Designing a nanobody against AfsQ1

The nanobody covers a patch of helices and neighbouring loops on AfsQ1, a transcriptional regulatory protein from Chloroflexota. This surface mixes nonpolar side chains with acidic and other polar ones.

Target sequence: MILAKRRIFVIEDDMPARAVMQAFLEQAGATVGFDRWGRDTTERLRTFAPVDVLLLDLMLPNGVTGFEIFAEIRAAPEFSNLPIIAVSAMDRDLALPLTRSQGFAGFIPKPIQMRSFARQVAKILSGGQVWGDYD

Starting nanobody: EVQLVESGGGVVQPGGSLRLSCAASGFTVSSNVVYWYRQAAGIERELIASIFSVDRTDYVDSVKGRFTISRDNSENTMYLQMNSLRAEDTGLYYCATLKGERKKYEIVWGQGTLVTVSS

Here is the predicted structure of the unmutated complex.
Amino acid sequence: MILAKRRIFVIEDDMPARAVMQAFLEQAGATVGFDRWGRDTTERLRTFAPVDVLLLDLMLPNGVTGFEIFAEIRAAPEFSNLPIIAVSAMDRDLALPLTRSQGFAGFIPKPIQMRSFARQVAKILSGGQVWGDYD
Amino acid sequence: EVQLVESGGGVVQPGGSLRLSCAASGFTVSSNVVYWYRQAAGIERELIASIFSVDRTDYVDSVKGRFTISRDNSENTMYLQMNSLRAEDTGLYYCATLKGERKKYEIVWGQGTLVTVSS
């Protein structure tokens, strides 16, 4: 399985999207943890640790963006090298320059594609580039 | 309503310094990401610096070490300190933030302040 023994944390507030992501990632062999609110994220990551990758929606409730959550997580030294992938419906022309500049490991647009999602995550984990796939 | 007003632009010699201000209303700079962009004549705006609600700043390589973004939460104002200015730094400087909800975000711009670096 392409994500065997990987520990993946997902920040996504939409329950159908979380269920789909969980199903695809677990079918690929990953252990998956979740947070829906983006509050206390660093503590939730510590409880889930070890963490191989964080999948982070850029558009979260209450006006919180994934850019704020990224910055919060990077402030913790134990997560300074954690790969963080943006998985979001945010407009691509807005999201790509911001995620590249901040140091995200990649960008996967929503809706996620059943046949490619786990491979996209695995590609990023192995040092490959995934930035929206169509450019 | 969310508003951003830049000030502090002007004419300066190469190697000189300027400090730009971005006064915010309708949101708090302490709880939101705020950006500086710049635009030279005939090209697209480029992101140059970011400050986040945690105490973290990011810079593009062309300004790293020369520019410093900071904020004053009591004045609800963000700053860009620009040192060692070069002719290539000439342009309109905009502060910006993200406004929106879960389904749609958009960038909100200030009016821009002109920086001219000339001998």

All structures and binding outcomes here are computed, and none has been tested experimentally. Numbering is sequential along each chain, with no antibody scheme applied.

At the start, binder Phe52 in CDR2 rests against target Phe67, Ala71 and Gln102. In CDR3, binder Leu98 meets target Phe67, Leu94 and Leu98, while binder Arg102 and Tyr105 reach the target's loops. Each mutant is made from, and compared with, the incumbent, the best design so far.

What do Phe52Ile and Leu98Lys do to the nanobody? Computed binding goes down sharply, and the mutant cannot be placed reliably. Both original side chains touch target Phe67, so removing a ring and bringing a charge to this nonpolar patch may each do harm.

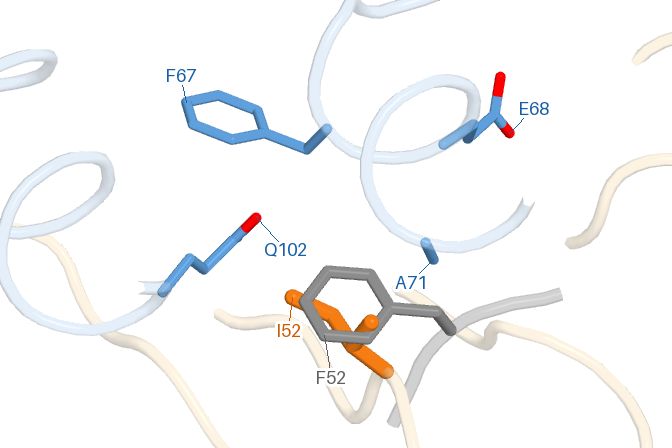
Phe52Ile near target Phe67, Ala71 and Gln102, with the old side chain gray, the new one orange and target residues blue. The close-ups each come from a single predicted structure, whose polar contacts are dashed; the text counts only contacts that most of the models share.

How about Val33Gln with Leu98Thr? This mutant is far less likely to bind, by the model, and has no dependable pose. Binder Val33 bonds to target Glu68 through its backbone, which glutamine could also do. The smaller, more polar threonine may cover target Phe67 and Leu94 poorly, though neither mutation is tested alone.

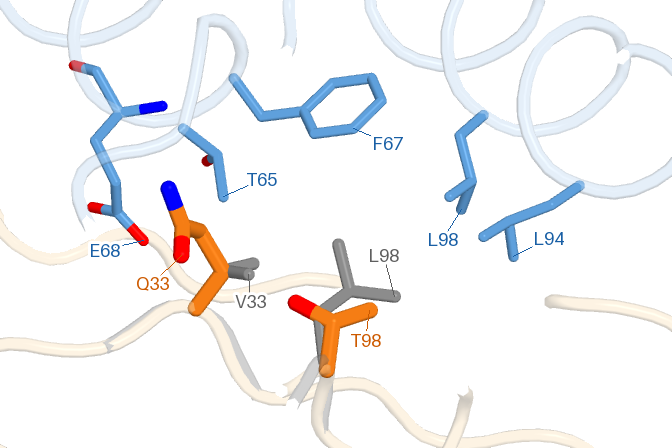
Leu98Thr and Val33Gln, overlaid on the earlier pose, near target Phe67, Glu68 and Leu94.

What follows from Phe52Tyr, Arg56Ile and Glu101Ser? The predicted effect is positive, and all three are carried forward. Binder Tyr52 keeps the ring's contacts, adds target Glu68 and hydrogen bonds to target Gln102. Binder Ile56 stays against target Ala71 but trades target Arg74 for Glu72, perhaps easing repulsion between arginines. Binder Ser101 only grazes target Met59, and binder Val54 leaves target Ala71.

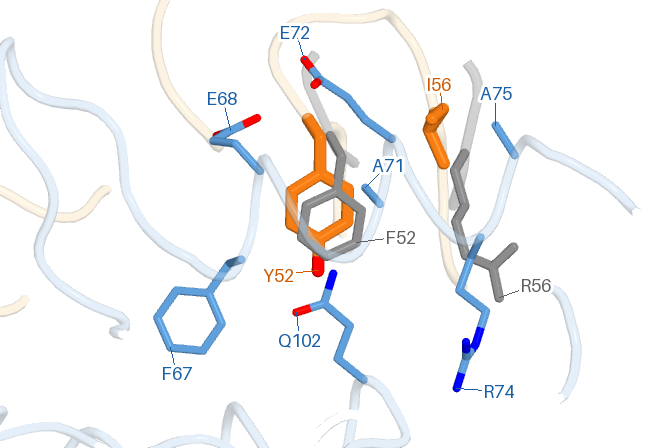
Phe52Tyr and Arg56Ile among target Ala71, Glu72, Arg74 and Gln102.

What if Val33Phe, Tyr52Asp, Ser53Arg and Arg102Glu arrive together? The mutant is far inferior by the score, with no trustworthy placement. Aspartate removes the ring lying on target Phe67 and puts an acid near target Glu68, while glutamate replaces the salt-bridge partner of target Asp13. Charge repulsion is a plausible cause, but the four effects cannot be separated.

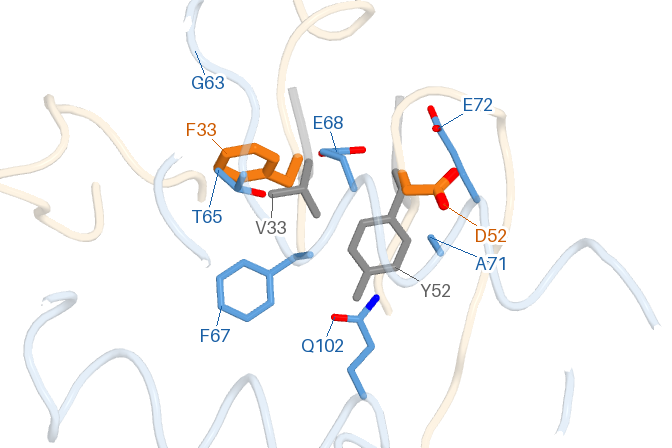
Tyr52Asp and Val33Phe, overlaid on the earlier pose, beside target Phe67, Glu68 and Ala71.

How do Leu98Trp and Tyr105Leu fare? The predicted effect is strongly negative, and the binding geometry becomes uncertain. Tryptophan may be too bulky for the space beside target Phe67 and Leu94. Leucine, in turn, may not span target Met59, Thr65 and Met90 as the binder's tyrosine does.

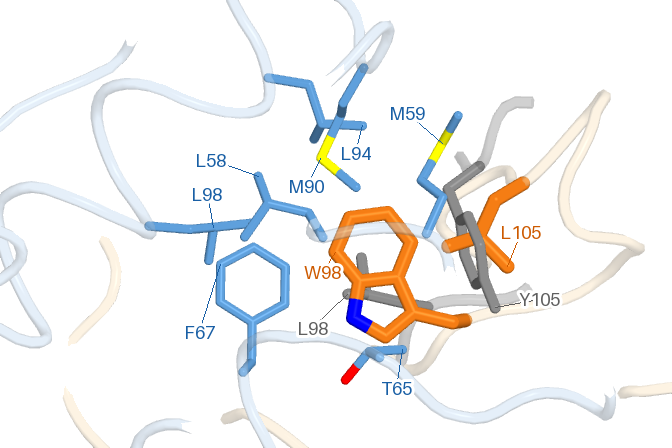
Leu98Trp and Tyr105Leu with target Met59, Phe67, Met90 and Leu94.

What comes of Ser53Arg and Ile107Leu? Computed binding goes up, making this the incumbent. Binder Arg53 gives up serine's side-chain hydrogen bond to target Glu68, but keeps the backbone bond, lies along that glutamate and forms a salt bridge with target Glu72. A long, positive side chain seems to suit this acidic helix. Binder Leu107 touches target Leu94 as isoleucine does and may also contribute, while binder Val54 loosens from target Glu72.

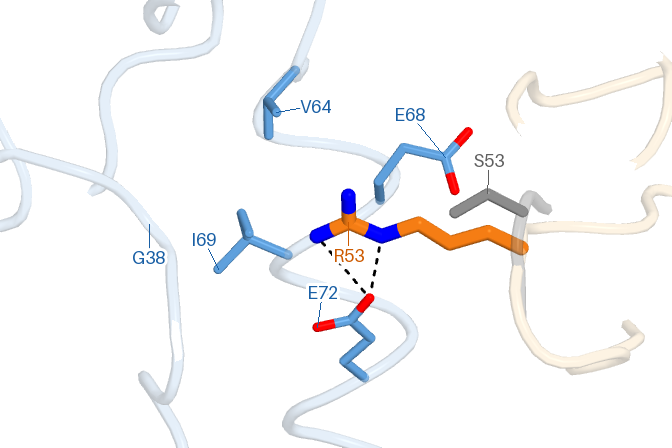
Ser53Arg beside target Val64, Glu68 and Glu72.

Where do Tyr52Asn and Asp58Gln lead? By the model, binding becomes much less likely, and no convincing complex emerges. Asparagine probably cannot replace the broad ring covering target Phe67, Glu68, Ala71 and Gln102. Binder Asp58 only brushes target Gln102, so it has little contact to lose.

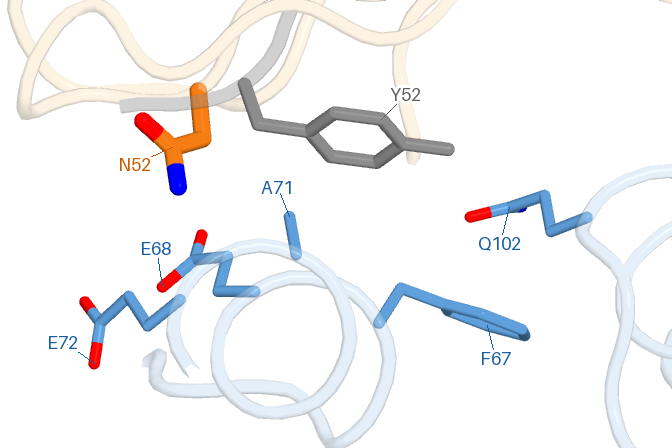
Tyr52Asn facing target Phe67, Glu68, Ala71 and Gln102.

What about Ile56Asn with Arg102Ile? Computed binding drops steeply. Binder Asn56 still touches target Ala71 and hydrogen bonds to its backbone, while binder Val54 takes over the contact with target Glu72. Binder Ile102, however, loses the salt bridge to target Asp13 and the contacts with target Leu60 and Pro61, merely skimming target Met59. Releasing these loops is the likelier cause.

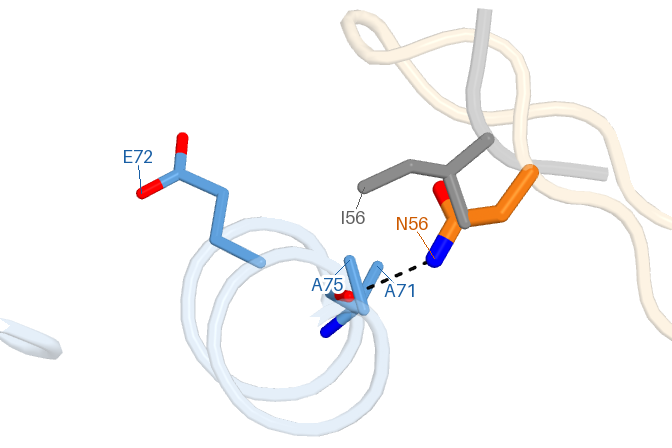
Ile56Asn next to target Ala71, Glu72 and Ala75.

How does CDR3 respond to Leu98His, Arg102Phe, Tyr105Val and Leu107Phe? The result is far inferior by the score and lacks a reliable pose. The mutations remove the charge facing target Asp13, shrink the side chain on target Met59 and Met90, and put rings beside target Leu94. Any of these could upset the fit.

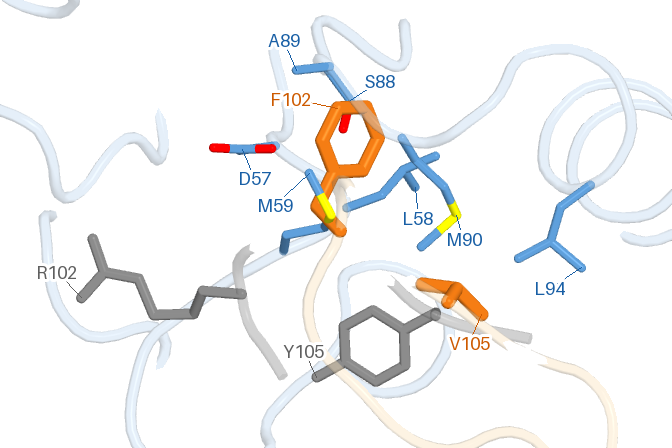
Arg102Phe and Tyr105Val, overlaid on the earlier pose, near target Met59, Met90 and Leu94.

What is the effect of Tyr52Phe and Arg102Lys? Computed binding is about unchanged, and the incumbent stays. Binder Phe52 keeps the ring's contacts without the hydrogen bond to target Gln102. Binder Lys102 preserves the salt bridge to target Asp13 and lies against target Met59 and Leu60. This suggests that the ring and the positive charge matter more than the exact residues supplying them.

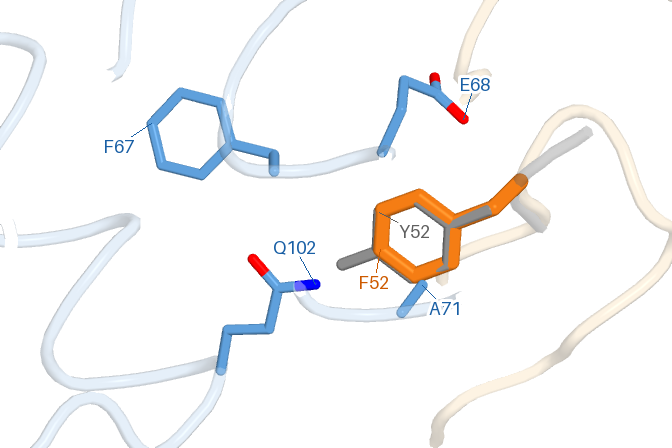
Tyr52Phe with target Phe67, Glu68, Ala71 and Gln102.

What happens with Val54Ser and Asp58Gln? The mutant is more likely to bind, by the model, and both mutations are kept. Binder Ser54, like valine, hardly reaches target Glu72. Binder Gln58 settles against target Gln102 and hydrogen bonds to the backbone of target Ser101 and Gln102. Glutamine is longer than aspartate and can donate hydrogen bonds, which may explain the gain.

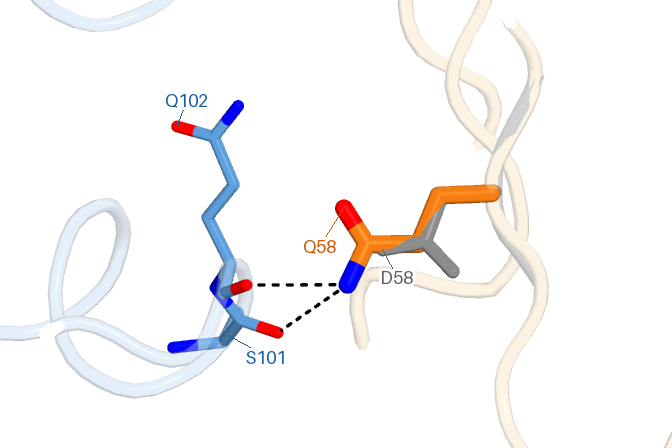
Asp58Gln beside target Ser101 and Gln102.

How do Arg53Thr, Ser54Tyr and Tyr105Arg compare with the incumbent? Their predicted effect is strongly negative, leaving the pose unresolved. Threonine lacks arginine's reach and charge beside target Glu68, and tyrosine adds bulk near target Glu72. Arginine at binder position 105 may also be a poor substitute for a ring against target Met59 and Met90.

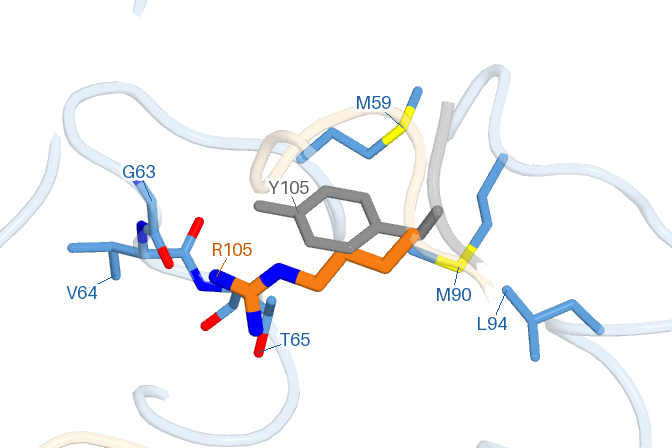
Tyr105Arg, overlaid on the earlier pose, near target Met59, Thr65 and Met90.

What does pairing Arg53Glu with Arg102Lys do? Computed binding goes far down, with no credible pose. Since the lysine is tolerated alongside Tyr52Phe, suspicion falls on binder Glu53, whose negative charge would sit near target Glu68 and Glu72.

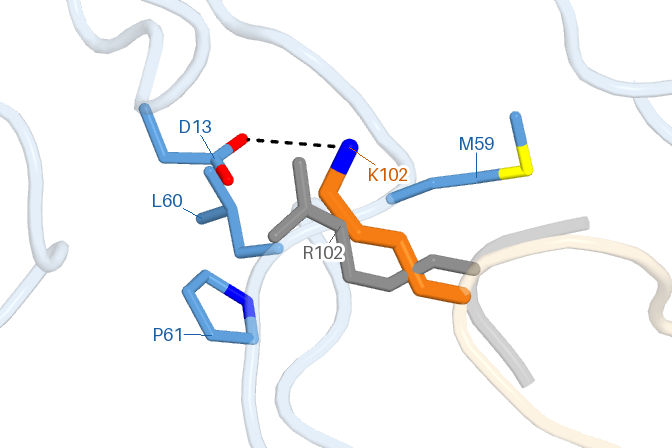
Arg102Lys among target Asp13, Met59, Leu60 and Pro61.

What results from Val33Ile, Tyr52Phe, Asp55Gly and Lys99Tyr? The mutant is superior by the score and becomes the incumbent. Binder Ile33 presses against target Phe67 and Glu68, although binder positions 33 and 53 lose their backbone bonds to that glutamate. Binder Phe52 drops its hydrogen bond to target Gln102, while binder Gln58 exchanges its earlier contacts with that residue for a bond to its side chain. Binder Leu47 gains target Ser101, and binder Gly55 and Tyr99 make no lasting contact. Fuller nonpolar coverage may be the benefit, but no mutation is isolated.

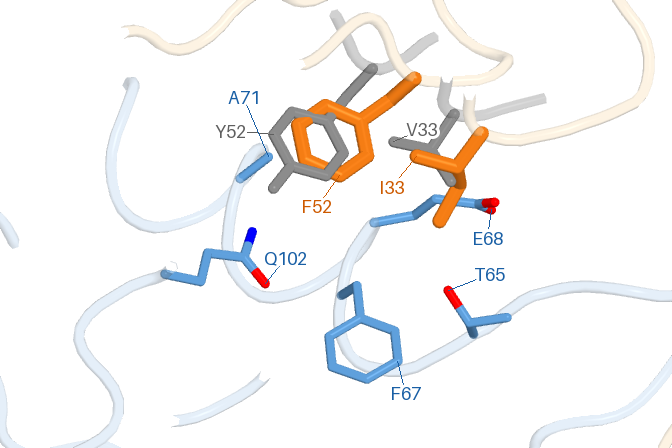
Tyr52Phe and Val33Ile around target Phe67, Glu68 and Gln102.

What do Leu98Ile and Glu106Trp bring? The mutant is far less likely to bind, by the model. Binder Ile98 still meets target Phe67 and Leu94, and binder Trp106, like glutamate, only grazes target Leu94. Binder Arg102 slips off target Leu60, but these small changes do not explain so large a drop.

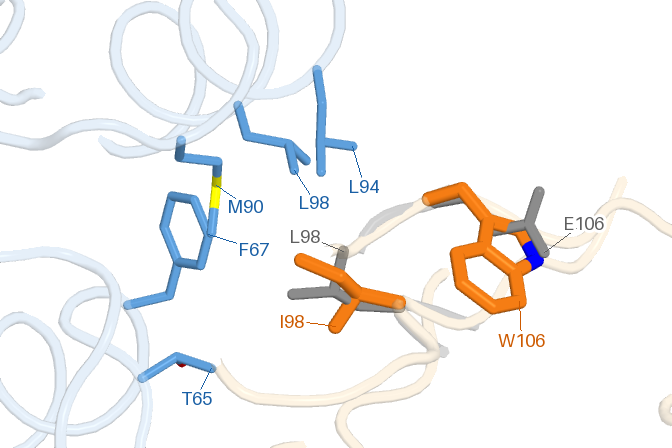
Leu98Ile and Glu106Trp near target Phe67, Met90 and Leu94.

The best design overall is far superior to the start by the score and has a confidently predicted interface. It carries Val33Ile, Ser53Arg, Val54Ser, Asp55Gly, Arg56Ile, Asp58Gln, Lys99Tyr, Glu101Ser and Ile107Leu.

Final nanobody: EVQLVESGGGVVQPGGSLRLSCAASGFTVSSNIVYWYRQAAGIERELIASIFRSGITQYVDSVKGRFTISRDNSENTMYLQMNSLRAEDTGLYYCATLYGSRKKYELVWGQGTLVTVSS

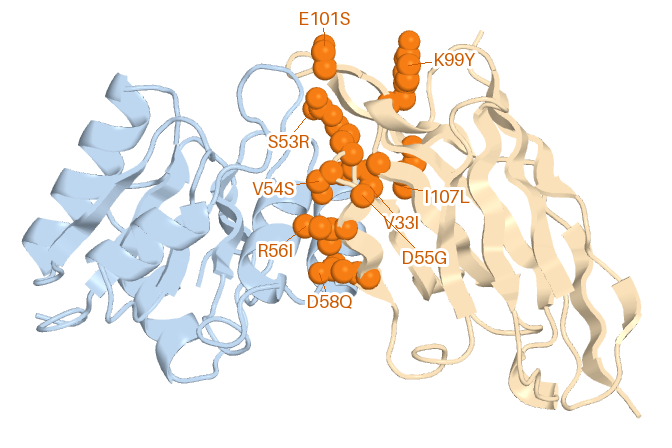
The final complex, with the target pale blue, the binder pale orange and side chains that differ from the start as orange spheres.

So what does this target want from a binder? On the helices, the predictions favor an aromatic ring at binder position 52 and leucine at 98, both against target Phe67. On the loops, they favor arginine or lysine at binder position 102 for target Asp13, and tyrosine at 105 for target Met59 and Met90. Supporting choices in the binder, each adopted with other mutations, are aliphatic side chains at 33, 56 and 107, arginine at 53 beside target Glu68, and glutamine at 58 for target Gln102. The predictions argue against acids facing target Asp13, Glu68 or Glu72, and against removing either binder ring. Every mutant that replaces binder Leu98 also scores far lower, though each carries other changes too.